Q: The target is a HEAT repeat-containing protein from Actinomycetes, possibly a single domain of it: MTAAKRFERAMRLMRRHDPQSQEDGFRLLLPHAADHVGELLQAFADEHDHGLRCWLLELIGAARSPAALPLLVEQLHGDDTSLREWAARGLRLLDTKPAREHLWRARADGLIG

The starting binder is a nanobody: DVQLQESGGGSVQAGGSLTLSCTASGLFVKDYRMGWYRQAPGKERELIATIALLMPPVYKDSVQGRFIITRDNTGDNTKSTVTLQMNRLKPEDTAVYYCNTFDSPTGTDTWGQGTRVTVSS

How does it sit on the target?

A: Structures and binding outcomes here all come from computation rather than measurement, and numbering runs sequentially along each chain, not by an antibody scheme. The nanobody lies across a mostly helical surface. Its CDR1 pairs charges with target Glu58, Glu85 and Arg92, while CDR2 rests against Gly51, Cys54 and the helix bearing Ser82 and Trp86. CDR3 reaches from target Phe26, Arg27 and Leu30 to Arg89 and Leu93, and framework Leu47 lies beside target Pro19.

Q: Weaker or stronger: the binder with Gly107Ile?

A: Stronger, by prediction, so it becomes the running best. This CDR3 glycine has no lasting contact with the target, whereas isoleucine reaches target Leu30 and Pro31. Covering that nonpolar patch probably supplies the gain.

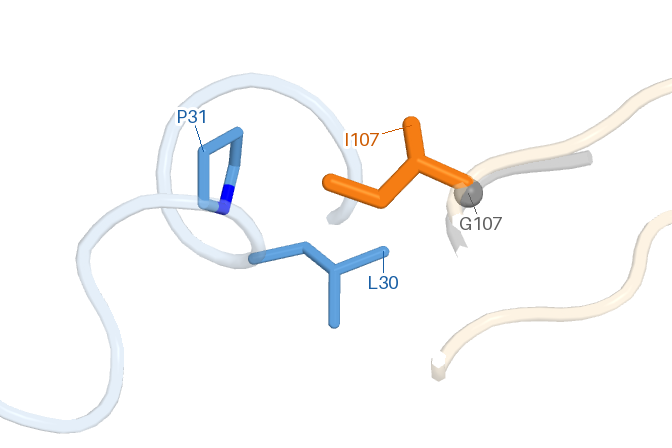
Gly107Ile beside target Leu30 and Pro31, with the old residue gray, the new side chain orange and target residues blue. These views use one predicted model apiece and draw its polar contacts as dashes; only those that persist from model to model count as bonds in the text.

Q: Does Met55Ser disrupt the binder's association with the target?

A: Yes, predicted association weakens, so methionine stays. In the running best, this CDR2 residue lies against target Gly51, Cys54 and Trp86. Serine only grazes Cys54 and Trp86, and seems too short and polar to fill the space.

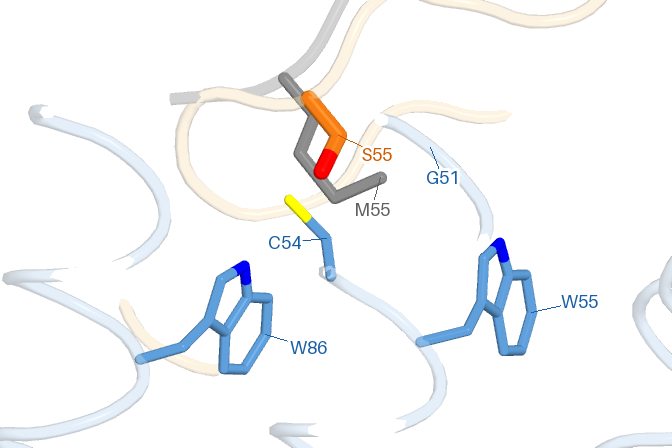
Met55Ser with target Gly51, Cys54, Trp55 and Trp86.

Q: Say we put Asp31Glu into the binder. Gain, loss, or no real change?

A: A predicted gain, and it is carried forward. The CDR1 aspartate touches target Arg89 and forms a salt bridge with Arg92. Glutamate bridges to both arginines and adds a backbone hydrogen bond with Arg89. Its extra methylene apparently gives the charge the reach it needs.

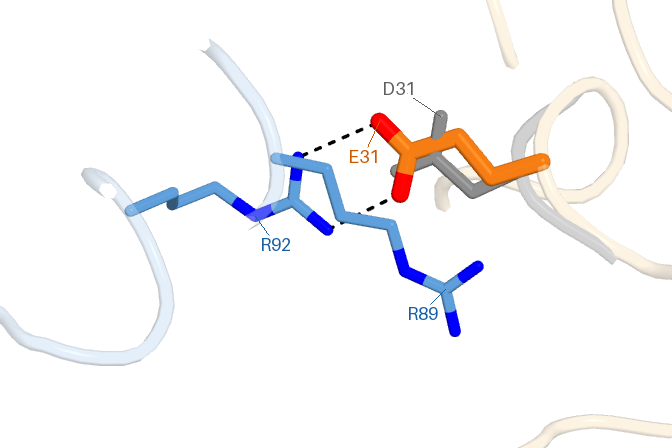
Asp31Glu with target Arg89 and Arg92.

Q: Is the binder weaker or stronger with Glu31Gln?

A: Far weaker in the model, so glutamate stays. Glutamine keeps the packing and backbone hydrogen bond with target Arg89 but loses the salt bridges to Arg89 and Arg92. Since the side chains are similar in size, this points to the negative charge.

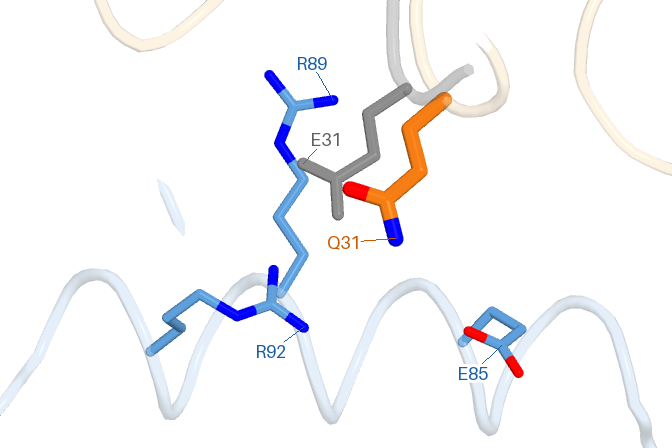
Glu31Gln with target Glu85, Arg89 and Arg92.

Q: Does Ser104Arg disrupt association?

A: Yes, severely, according to the prediction, and it is dropped. The CDR3 serine fits against target Phe26 and Leu30 and hydrogen-bonds to Glu58 and Arg89. Arginine makes a salt bridge with Glu58 but brings positive charge close to Arg89. Although binder Met55 gains target Trp55, binder Phe102 loses Phe26, and binder Asp103 and Pro105 lose their interactions with Arg89. Crowding and repulsion probably unsettle the loop.

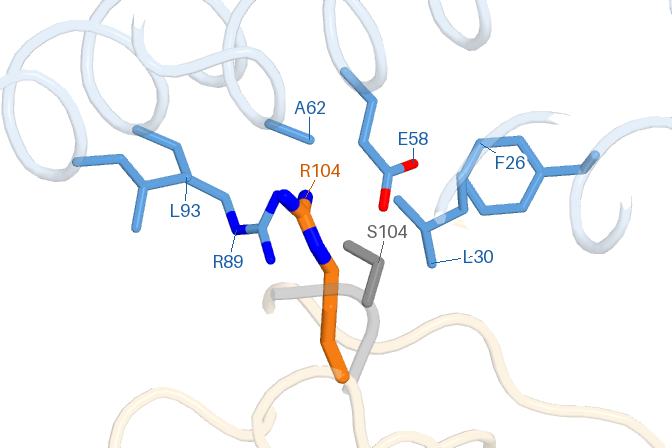
Ser104Arg with target Phe26, Leu30, Glu58 and Arg89.

Q: Suppose we introduce Phe28Glu. Gain, loss, or no real change?

A: A loss in computed binding, so phenylalanine stays. Its ring, in CDR1, rests against target Arg92. Glutamate could in principle pair with that arginine, yet it finds no stable partner, and binder Phe102 also loses contact with target Phe26.

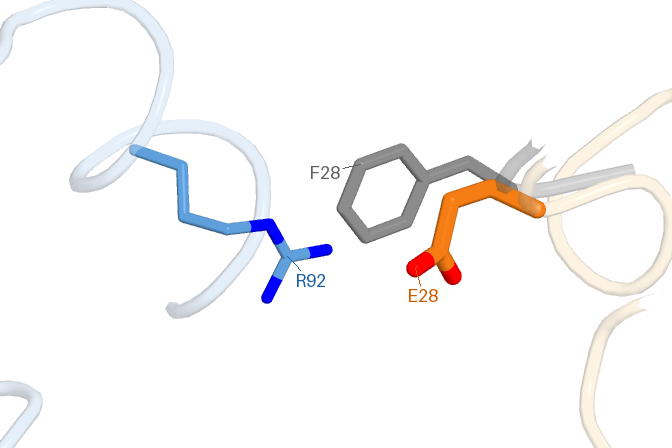
Phe28Glu with target Arg92.

Q: Weaker or stronger: the design with Asp109Ser?

A: Weaker, as modelled, and the running best stands. The CDR3 aspartate forms a salt bridge with target Arg27, which serine replaces with a hydrogen bond. A neutral hydroxyl appears to be a poorer partner for that positive charge.

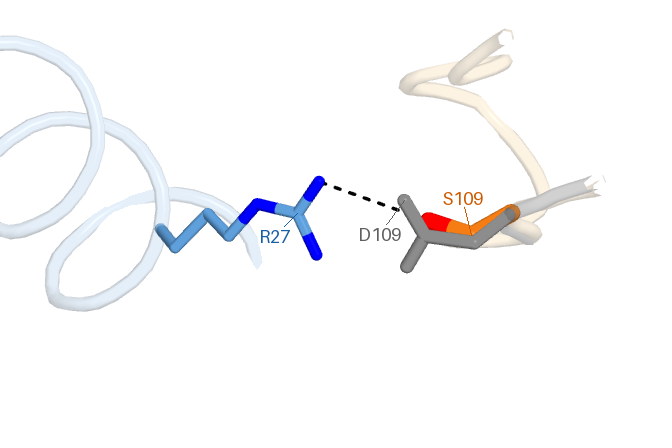
Asp109Ser with target Arg27.

Q: Does Met55Leu disrupt the pairing with the target?

A: Yes, binding is predicted to fall, so it is set aside. Methionine contacts target Gly51 and Cys54, while leucine keeps only Cys54. Taken with the serine result, this suggests that methionine's long, flexible shape matters beyond its being hydrophobic.

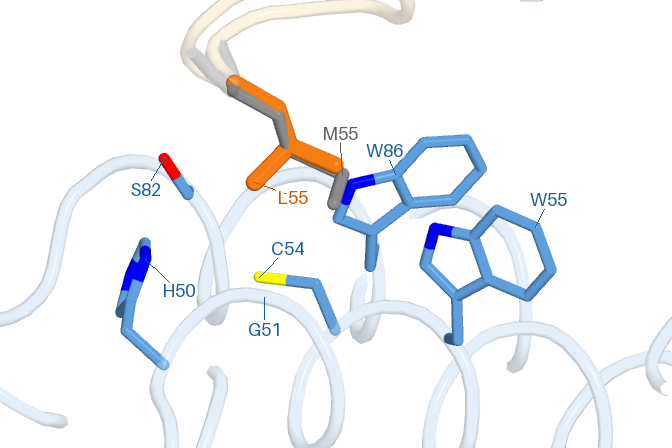
Met55Leu with target Gly51, Cys54, Trp55 and Trp86.

Q: Say we engineer in Pro105Val. Gain, loss, or no real change?

A: A computed gain, giving a new running best. The CDR3 proline touches target Arg89 and Leu93, and valine keeps only Leu93. Elsewhere, binder Met55 picks up target Trp55, while binder Asp103 loses its salt bridge to Arg89. These contacts do not readily explain the gain, though removing proline's backbone constraint may let the loop settle differently.

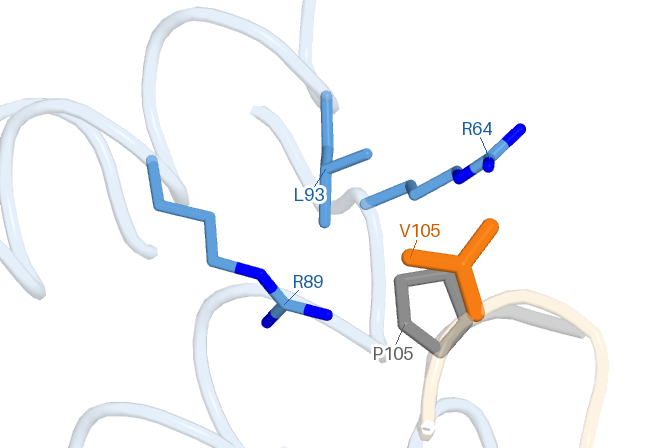
Pro105Val with target Arg64, Arg89 and Leu93.

Q: Weaker or stronger with Phe28Gly?

A: Weaker in the prediction, so it is not kept. Glycine gives up the ring's contact with target Arg92 and offers nothing lasting in return. With glutamate also faring worse, a broad surface against that arginine looks useful.

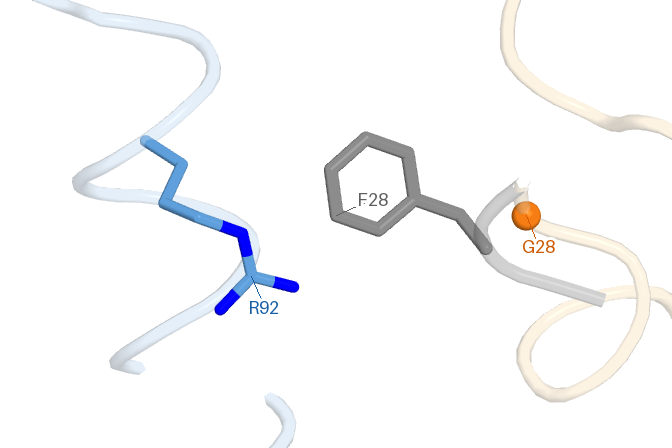
Phe28Gly with target Arg92.

Q: Does Ser104Thr disrupt the binder's association?

A: Yes, modelled binding drops sharply, and serine stays. Threonine retains the contacts with target Phe26 and Leu30 and the hydrogen bonds to Glu58 and Arg89, and binder Leu47 even gains a backbone hydrogen bond with target Gln20. The contacts leave the loss unexplained, although a tight space would fit both this result and that of arginine.

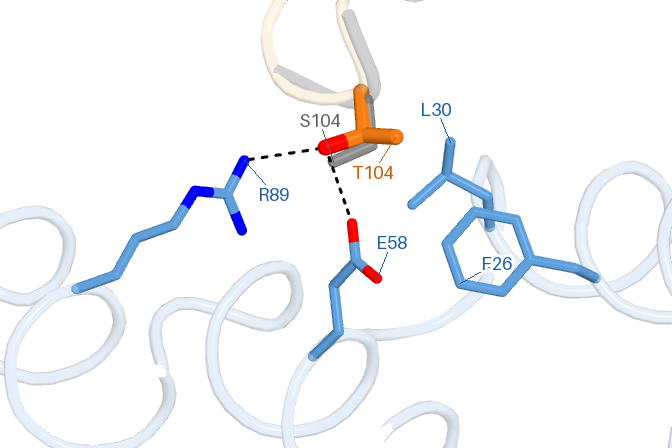
Ser104Thr with target Phe26, Leu30, Glu58 and Arg89.

Q: Suppose the binder carries Leu53Arg. Gain, loss, or no real change?

A: A predicted loss, so leucine remains. This CDR2 residue lies against target Trp86 and shares a backbone hydrogen bond with it. Arginine trades those for a salt bridge with target Glu85, and binder Phe28 loses target Arg92. The new charge pair apparently cannot repay the lost packing.

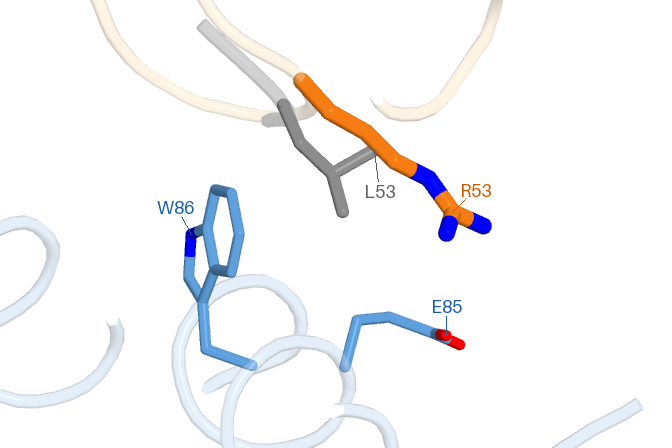
Leu53Arg with target Glu85 and Trp86.

Q: Weaker or stronger: the binder with Ala52Asn?

A: Neither, as predicted binding is about the same, and the running best keeps alanine. That CDR2 residue only brushes target Trp86, and asparagine is similarly marginal against target Trp55. Neither seems to contribute much.

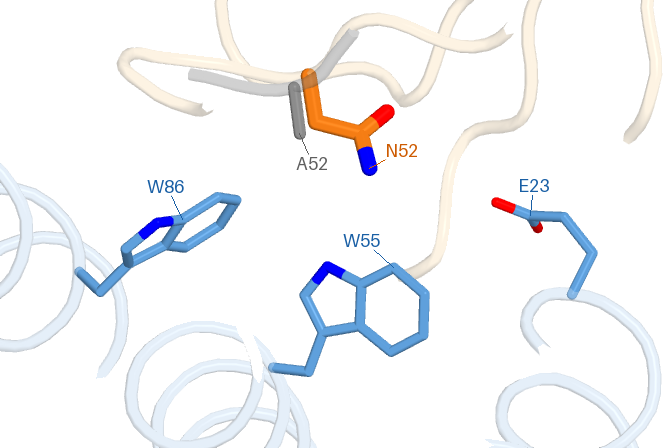
Ala52Asn with target Glu23, Trp55 and Trp86.

Q: Does Leu54Ala disrupt association?

A: No, computed association is essentially unaffected, and the substitution is not carried forward. The CDR2 leucine touches target Thr81, Ser82 and Glu85. Alanine keeps only the contact and backbone hydrogen bond with Ser82, which suggests that the backbone matters more here than side-chain bulk.

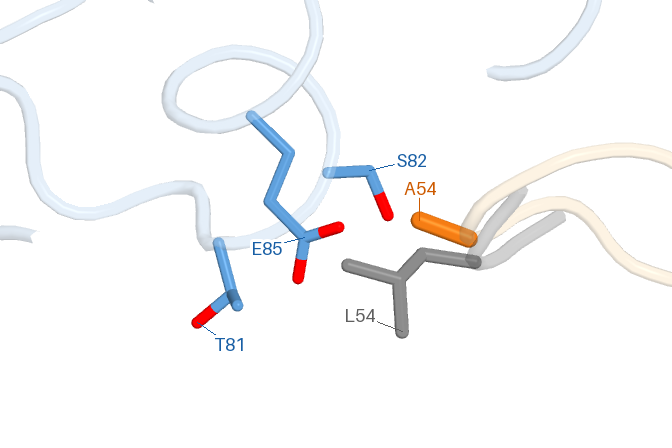
Leu54Ala with target Thr81, Ser82 and Glu85.

Q: Say we introduce Leu53Val. Gain, loss, or no real change?

A: A loss in the model, so leucine stays. Valine lacks leucine's backbone hydrogen bond with target Trp86 and hardly reaches that residue, while binder Phe28 again loses target Arg92. Valine is nonpolar too, but probably too short.

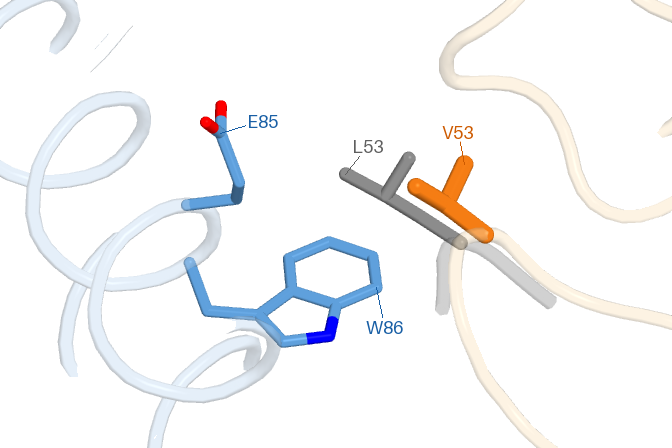
Leu53Val with target Glu85 and Trp86.

Q: Is the design weaker or stronger with Phe102Tyr?

A: Weaker, by prediction, and it is dropped. Either ring at this CDR3 position sits against target Phe26, Arg27 and Leu30, so the contacts do not account for the difference. The added hydroxyl may be costly to bury.

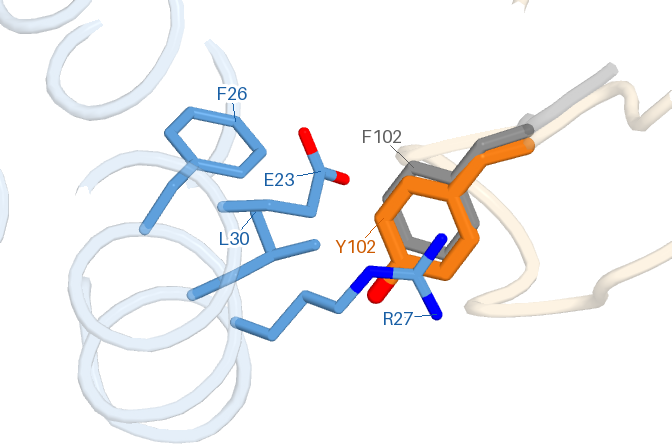
Phe102Tyr with target Glu23, Phe26, Arg27 and Leu30.

Q: Does Glu31Asp disrupt association with the target?

A: Yes, the reversal is expected to weaken it, so glutamate is retained. Aspartate keeps the salt bridge to target Arg92 but lets go of Arg89. Binder Phe28 and Met55 also lose target Arg92 and Trp55, respectively. This supports the idea that the acid's length matters.

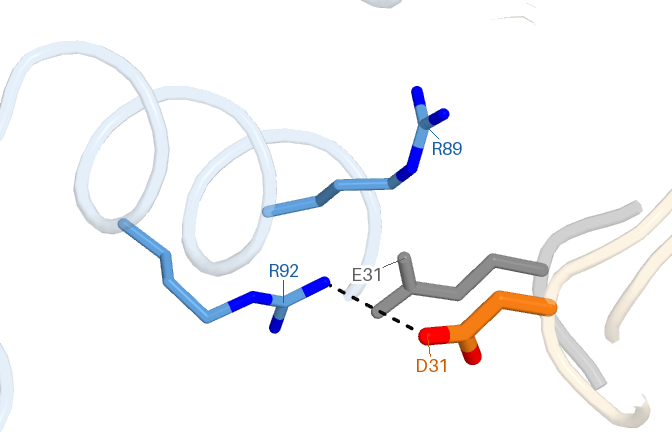
Glu31Asp with target Arg89 and Arg92.

Q: Suppose we put in Glu31Ile. Gain, loss, or no real change?

A: A large predicted loss, and the running best stands. Isoleucine still touches target Arg89 but cannot form salt bridges with it or Arg92. Binder Leu53 gains contacts with target Ser82 and Glu85, binder Leu54 loses Glu85, and binder Asp103 regains its bridge to Arg89. As with glutamine, the missing charge probably dominates.

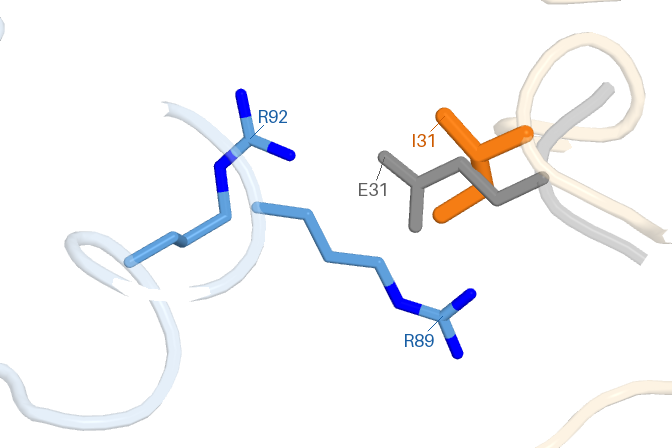
Glu31Ile with target Arg89 and Arg92.

Q: Which design comes out best overall?

A: The one with Asp31Glu+Pro105Val+Gly107Ile. It is predicted to bind far better than the start, and its interface is modelled with confidence. Its sequence is: DVQLQESGGGSVQAGGSLTLSCTASGLFVKEYRMGWYRQAPGKERELIATIALLMPPVYKDSVQGRFIITRDNTGDNTKSTVTLQMNRLKPEDTAVYYCNTFDSVTITDTWGQGTRVTVSS

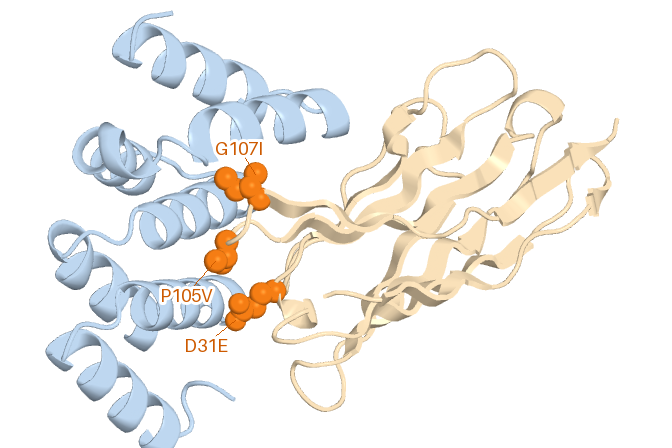
The whole final complex, with the target pale blue, the binder pale orange and the side chains of Asp31Glu+Pro105Val+Gly107Ile as orange spheres.

Q: What does this target want from a binder?

A: The predictions favor acids facing its arginines: glutamate at binder position 31, long enough to reach target Arg89 and Arg92, and aspartate at 109 for target Arg27. They also favor a small serine at 104, hydrogen-bonded to target Glu58 and Arg89.

Around these, they favor well-fitted nonpolar side chains on the binder: Phe28 against target Arg92, Leu53 against Trp86, Met55 against Gly51 and Cys54, Phe102 against Phe26 and Leu30, Val105 against Leu93, and Ile107 against Leu30 and Pro31. Binder positions 52 and 54 appear more tolerant. Binder Arg33, Leu47 and Val58 also sit in the interface, but no substitution tests them.

The changes most worth avoiding, by prediction, are removing the charge at binder position 31 and enlarging Ser104. Trading away packing for a possible salt bridge also fares worse, as do conservative-looking swaps at positions 53, 55 and 102.